The target is a LysR family transcriptional regulator from Enterobacterales.

Target sequence: MVIIILRNNHPLLRHPDPRSQLATAQWVLPRANAPARNLLDKAFVTLGLPLPQPTVETGDAAMVRGLLQGSDMLAAVSASQMRFETDNGLLSVLPVPLPDTTRRIGLTFRAGSLPSPATQALLRFIYQQVQDGAV

Starting minibinder sequence: SGPFTINVYQDGDRVILEIIIDGDVVFALNISMIKDEEAREKIYRFLKEDFGIDNPEEDNEVDSDDEELLDRLMELILDILAS

Every structure and binding outcome described here is a computational prediction, not a measurement.

## Trial 1

The binder mutations D24Y, N30L, M74S and L78I are computed to be highly unfavorable relative to the starting design. Originally, the binder's N30, on strand 3, pairs backbones with target T55, while M74 and L78, on helix 2, lie against target M63, L122 and L67. The variant cannot be placed reliably on the target. A small, polar serine may cover that hydrophobic surface poorly.

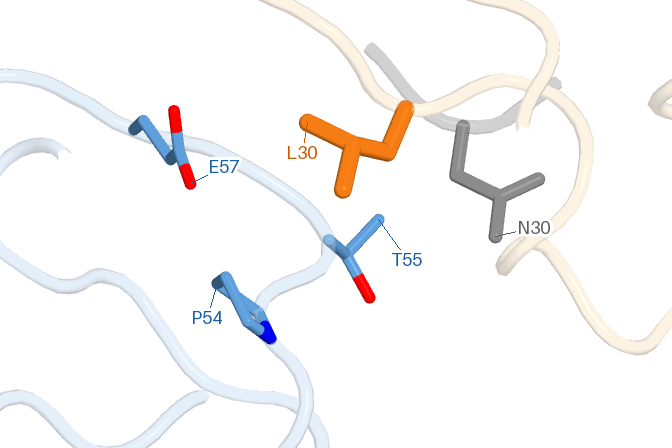
N30L beside target P54, T55 and E57, with the old side chain gray, the new one orange and target residues blue. Dashes in these pictures mark polar contacts in a single prediction; the description keeps to bonds found in a majority of the models.

## Trial 2

With L29F, D71V, M74Y and L78I, the binder comes out far behind the starting design in the prediction. Its L29 rests on target T55, and its M74 on target M63 and L122. Rigid rings may fit these sites less easily, but the variant has no dependable pose in which to check.

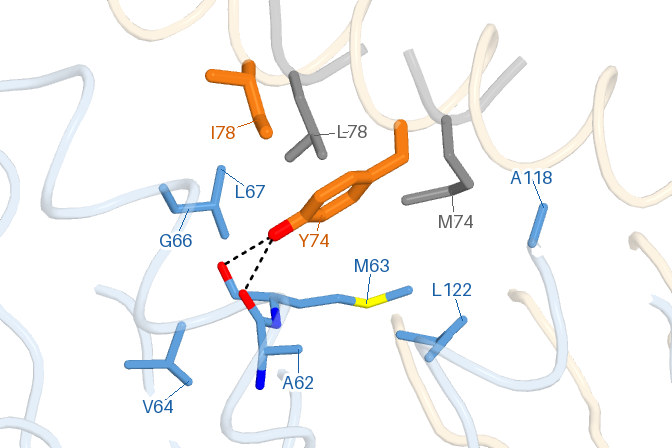
M74Y and L78I near target M63, L67 and L122.

## Trial 3

D22H and A28N are predicted to diminish binding. The binder's D22 has no stable target contact, and its A28 hydrogen-bonds to target E57, backbone to backbone. Asparagine could in principle do the same, so the old contacts do not explain why the variant's placement becomes uncertain.

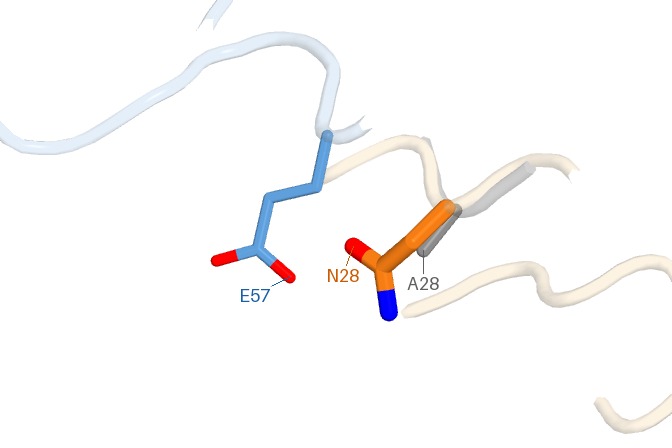
A28N beside target E57.

## Trial 4

The modelled interface deteriorates sharply with I21K and F27Y. The binder's I21 grazes target L122, and its F27 sits against target V56 and M63. No convincing complex emerges for the variant, perhaps because a charge or a hydroxyl is costly in such nonpolar surroundings.

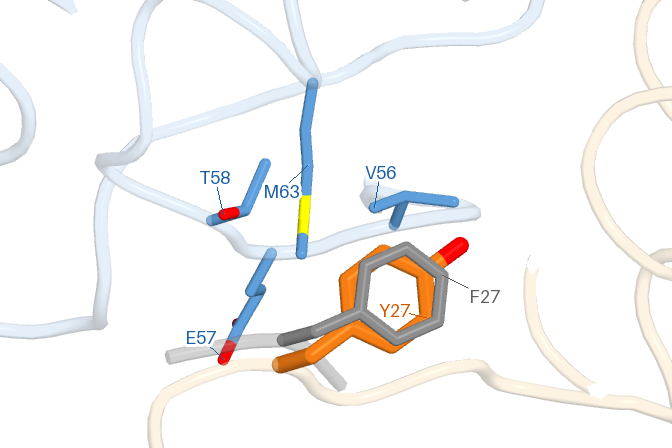
F27Y near target V56, E57, T58 and M63.

## Trial 5

V25W and N30H, both on strand 3, are predicted to boost binding greatly over the starting design. Where V25 has no lasting contact, W25 lies against target R31, E57 and T58. H30 keeps the backbone pairing with target T55, packs against P54, T55 and E57, and hydrogen-bonds to E57 and the backbone of P54. The binder also shifts, and its K35 gains a hydrogen bond to the backbone of target T24.

Tryptophan's broad ring plausibly suits the long arginine and glutamate side chains, while histidine offers both a flat face and hydrogen-bonding nitrogens. Their contributions cannot be separated, and both are carried forward in the best design so far.

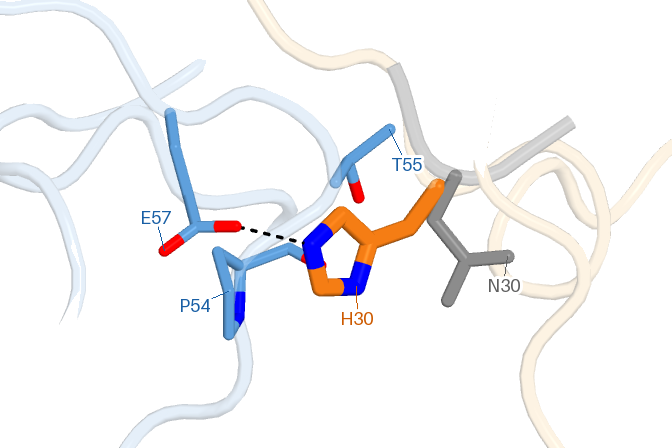
N30H beside target P54, T55 and E57.

## Trial 6

Adding R14S, K35L, M74Q and L78P to the best design so far is computed to be strongly unfavorable. The hydrogen bonds from binder R14 to target Q53 and from binder K35 to target T24 disappear, although L35 touches target Q26. P78 still meets target L67, but binder L81 no longer does, possibly because proline distorts helix 2. Binder H30 also loses its hydrogen bond to target P54.

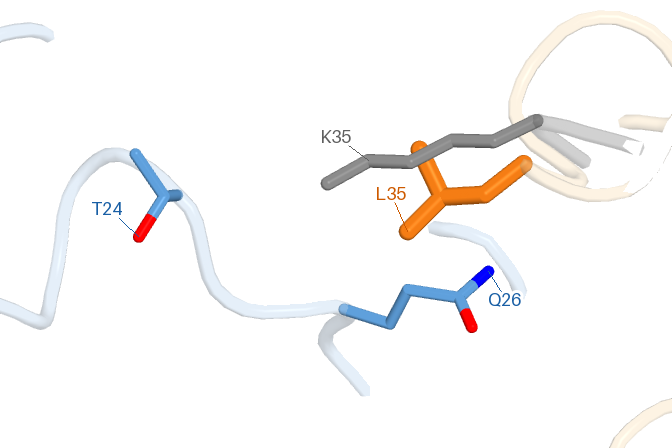
K35L near target T24 and Q26.

## Trial 7

A variant with H30S and M33D is predicted to bind far more weakly. Serine lacks the ring that H30 sets against target P54, T55 and E57, and aspartate puts a charge where M33 covers target Q53 and T55. Lost packing may be why no reliable pose is found.

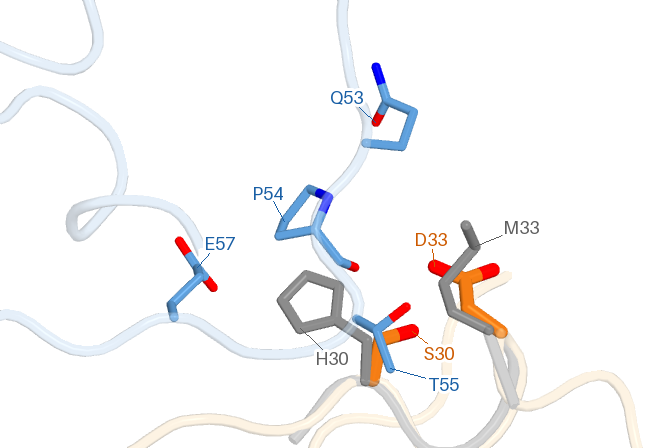
H30S and M33D, overlaid on the earlier pose, near target Q53, P54, T55 and E57.

## Trial 8

R14T, A28G, M33L and L81I come out far behind in the prediction. The variant's position is unresolved, but threonine probably cannot reach target Q53 as R14 does. Glycine may also loosen the binder strand that pairs with target E57.

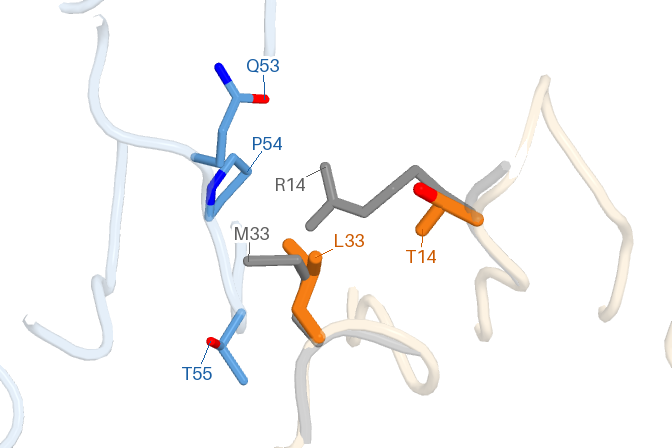
M33L and R14T, overlaid on the earlier pose, near target Q53, P54 and T55.

## Trial 9

Under A28G, L78V, L81I and S83L, the modelled interface deteriorates severely. In the best design so far, L78 and L81 both touch target L67, and L81 also reaches target M73. Their replacements branch close to the backbone and might fit differently, though without a trustworthy pose the glycine is equally suspect.

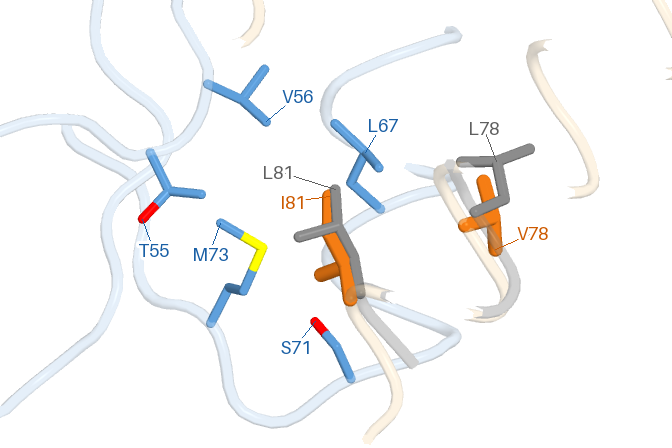
L81I and L78V near target V56, L67 and M73.

## Trial 10

W25E, H30D, M33D and R45E are predicted to diminish binding greatly. Every new side chain is acidic, and those at 25 and 30 replace rings that contact target E57. Charge repulsion and lost packing could both account for the lack of a well-defined complex.

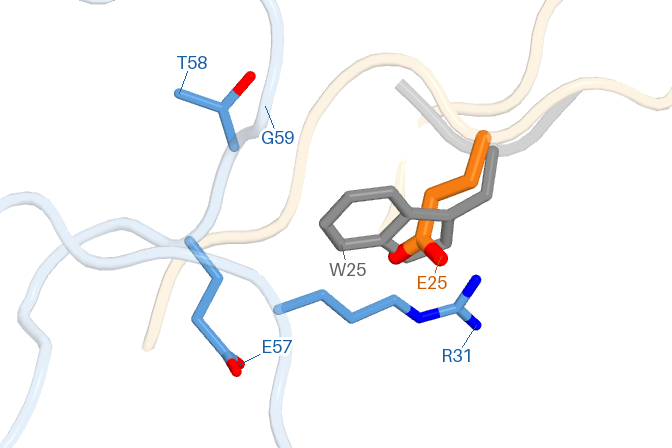
W25E, overlaid on the earlier pose, near target R31, E57, T58 and G59.

## Trial 11

With F27W, L78M, L81V and A82P, the modelled interface improves greatly. Binder W27 keeps contact with target M63 and trades V56 for T58. M78 spreads across target M63, G66 and L67, where leucine meets only L67. V81 retains target L67 and M73, and P82, just past helix 2, settles against target L67 and G70, where alanine only brushes G70 and S71.

The larger ring, flexible methionine and compact proline seem to cover this largely nonpolar target helix more fully. No mutation can be credited alone, and all four join W25 and H30 in the best design so far.

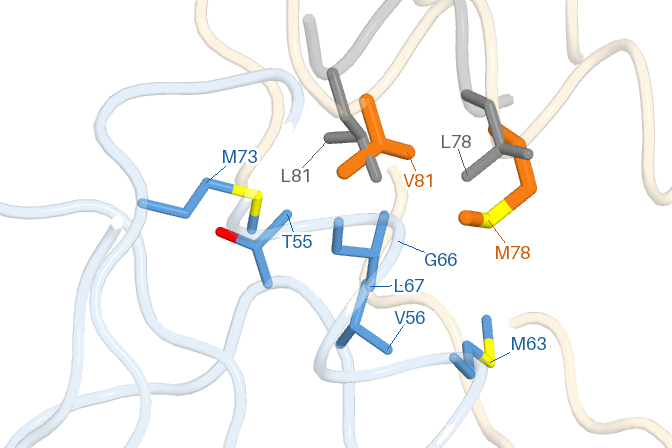
L81V and L78M near target M63, G66, L67 and M73.

## Trial 12

R14Q and W25D are computed to be highly unfavorable against this updated design. Neither new residue holds a target contact, so the packing of W25 against target R31, E57 and T58 is gone. The binder shifts, losing the backbone hydrogen bond from V26 to target T58 and the contact of L29 with target T55. Its E18 gains a salt bridge to target R31 and its V81 reaches target V56, apparently without making up the loss.

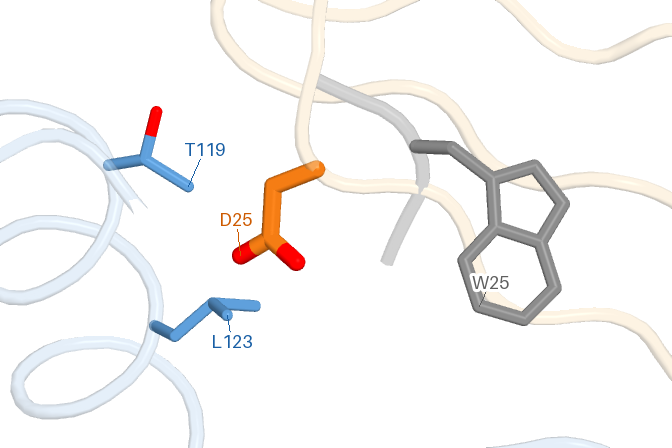
W25D, with the old binder overlaid on the new pose and target T119 and L123 drawn.

## Trial 13

A28H and V81F put the binder far behind in the prediction. Its A28 pairs with target E57, and its V81 nestles against target L67 and M73. Both replacements are much bulkier and may crowd the interface, though the variant's placement is too uncertain to show a clash.

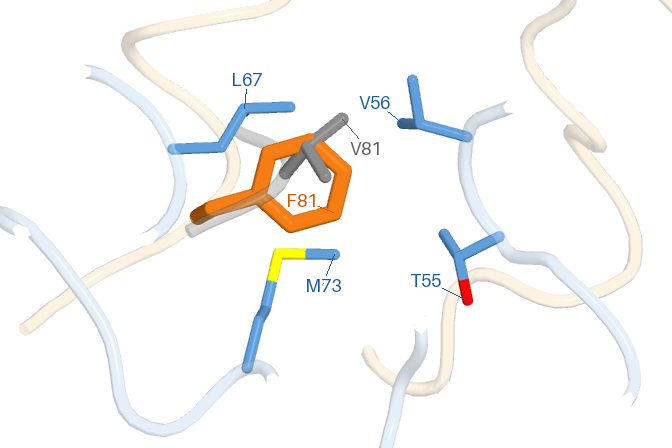
V81F, overlaid on the earlier pose, near target T55, V56, L67 and M73.

## Trial 14

The binder carrying R14E and H30Y is predicted to bind much more weakly. R14 now only skims target Q53 and P54, whereas H30 hydrogen-bonds to target P54 and E57. No credible pose emerges. Tyrosine probably cannot reproduce histidine's bonding geometry, and the charge reversal may contribute too.

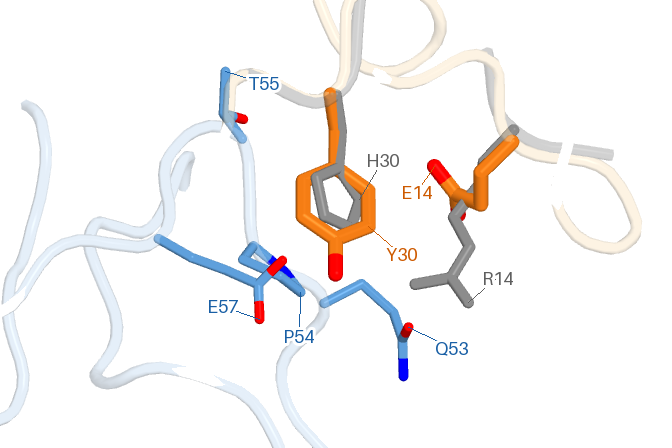
H30Y and R14E, overlaid on the earlier pose, near target Q53, P54, T55 and E57.

## Trial 15

Together, W25E, A28S, S64A and P82E are computed to be very unfavorable. Glutamate replaces both the tryptophan beside target E57 and the proline against target L67 and G70. The variant has no settled placement, perhaps because negative charge suits neither an acidic neighbor nor a nonpolar patch.

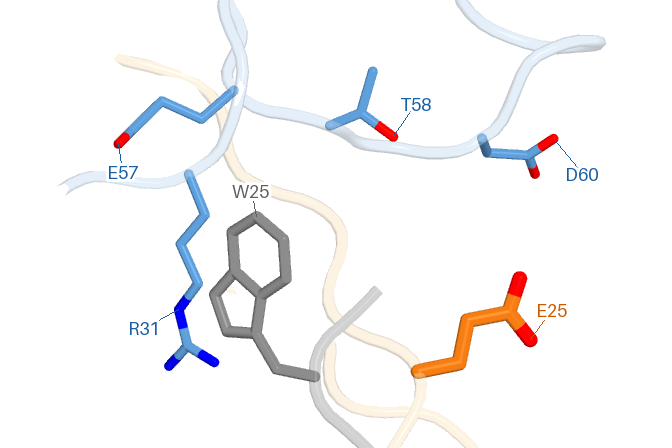
W25E, overlaid on the earlier pose, near target R31, E57, T58 and D60.

## Trial 16

V26R, M33T, V81I and P82K make the modelled interface deteriorate markedly. R26 keeps the backbone hydrogen bond to target T58 and adds a salt bridge with target D60. However, T33 only grazes target P54 and T55, giving up methionine's packing and its backbone hydrogen bond to target Q26. I81 and K82 both lose target L67, and binder M78 loses target M63. These losses appear to outweigh the new charge pair.

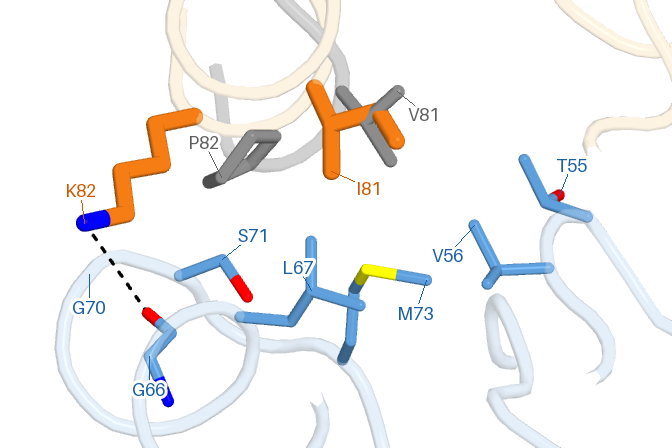
V81I and P82K near target L67, G70 and M73.

## Trial 17

W25V and H30N, which restore the starting residues, are predicted to diminish binding sharply. Without the rings that lie against target R31 and the stretch from P54 to T58, the binder cannot be positioned with confidence. This suggests that the pair still matters after the mutations of trial 11.

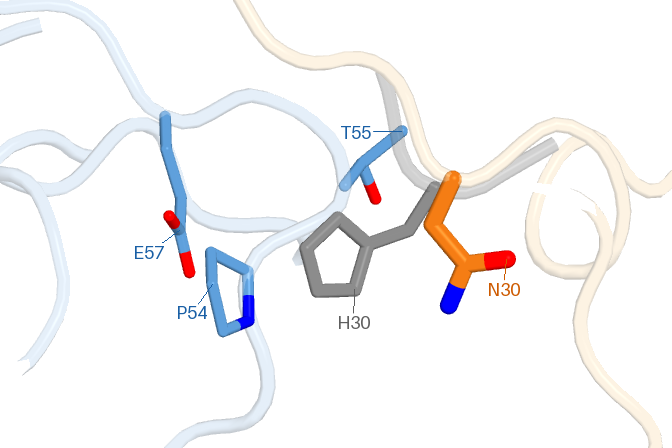
H30N beside target P54, T55 and E57.

## Trial 18

The combination of W25E, V26L, H30M and M33N comes out far behind in the prediction. Methionine cannot supply the side-chain hydrogen bonds of H30 to target P54 and E57, and glutamate lacks the broad face of W25. These are plausible causes only, since the variant's pose is undetermined.

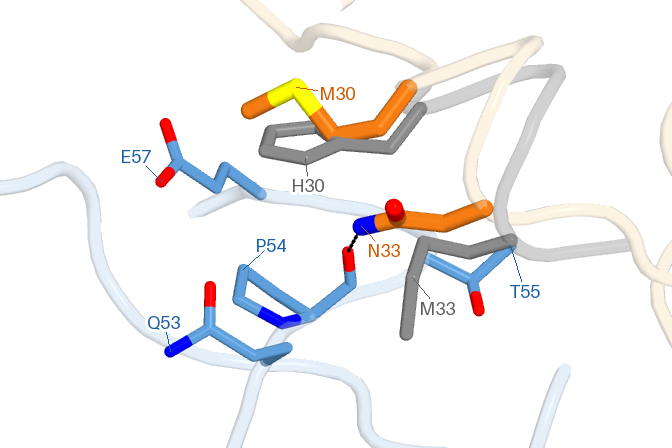
H30M and M33N near target Q53, P54, T55 and E57.

## Trial 19

With V26A, H30F, M33Q and V81I, the design is predicted to bind far more weakly. F30 packs against target P54, T55 and E57 and keeps the backbone pairing, but lacks histidine's side-chain hydrogen bonds, so a ring alone may not suffice. A26 loses the hydrogen bond to target T58, and Q33 keeps target Q26 and T55 but loses Q53. As in trial 16, which also includes V81I, binder positions 81 and 82 lose target L67, and M78 loses target M63. Isoleucine may be displacing helix 2, even though binder M74 now meets M63.

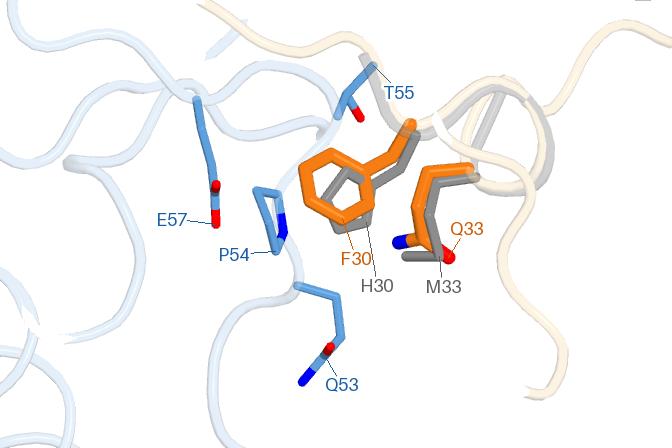
H30F and M33Q, with the old binder overlaid on the new pose, near target Q53, P54, T55 and E57.

## What this target wants from a binder

The best design overall comes from trial 11. It carries V25W, F27W, N30H, L78M, L81V and A82P, and is predicted to bind far more tightly than the starting design, through a confidently modelled interface.

Final sequence: SGPFTINVYQDGDRVILEIIIDGDWVWALHISMIKDEEAREKIYRFLKEDFGIDNPEEDNEVDSDDEELLDRLMELIMDIVPS

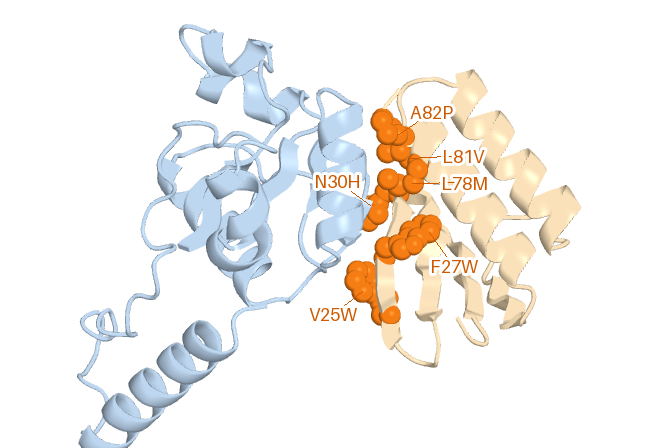
The whole final complex, with the target pale blue, the binder pale orange and side chains that differ from the start as orange spheres.

The predictions favor a binder strand whose backbone hydrogen-bonds, at V26, A28 and H30, to target T58, E57 and T55. Along it, they favor broad aromatic side chains at 25 and 27, a small alanine at 28, leucine at 29 and a ring that also hydrogen-bonds, histidine, at 30. In the following loop, methionine at 33 covers target Q53 and T55. Against the target surface formed by M63, G66, L67, G70 and M73, they favor closely fitted nonpolar residues: flexible methionine at 78, compact valine at 81 and proline at 82.

Because the mutations come in groups, these preferences are inferences. With that limit, the predictions argue against acidic residues at binder positions 25, 30, 33 and 82, glycine or bulk at 28, isoleucine or phenylalanine at 81, and proline within helix 2. They favor keeping the strand pairing and nonpolar packing intact over gaining a salt bridge at their expense.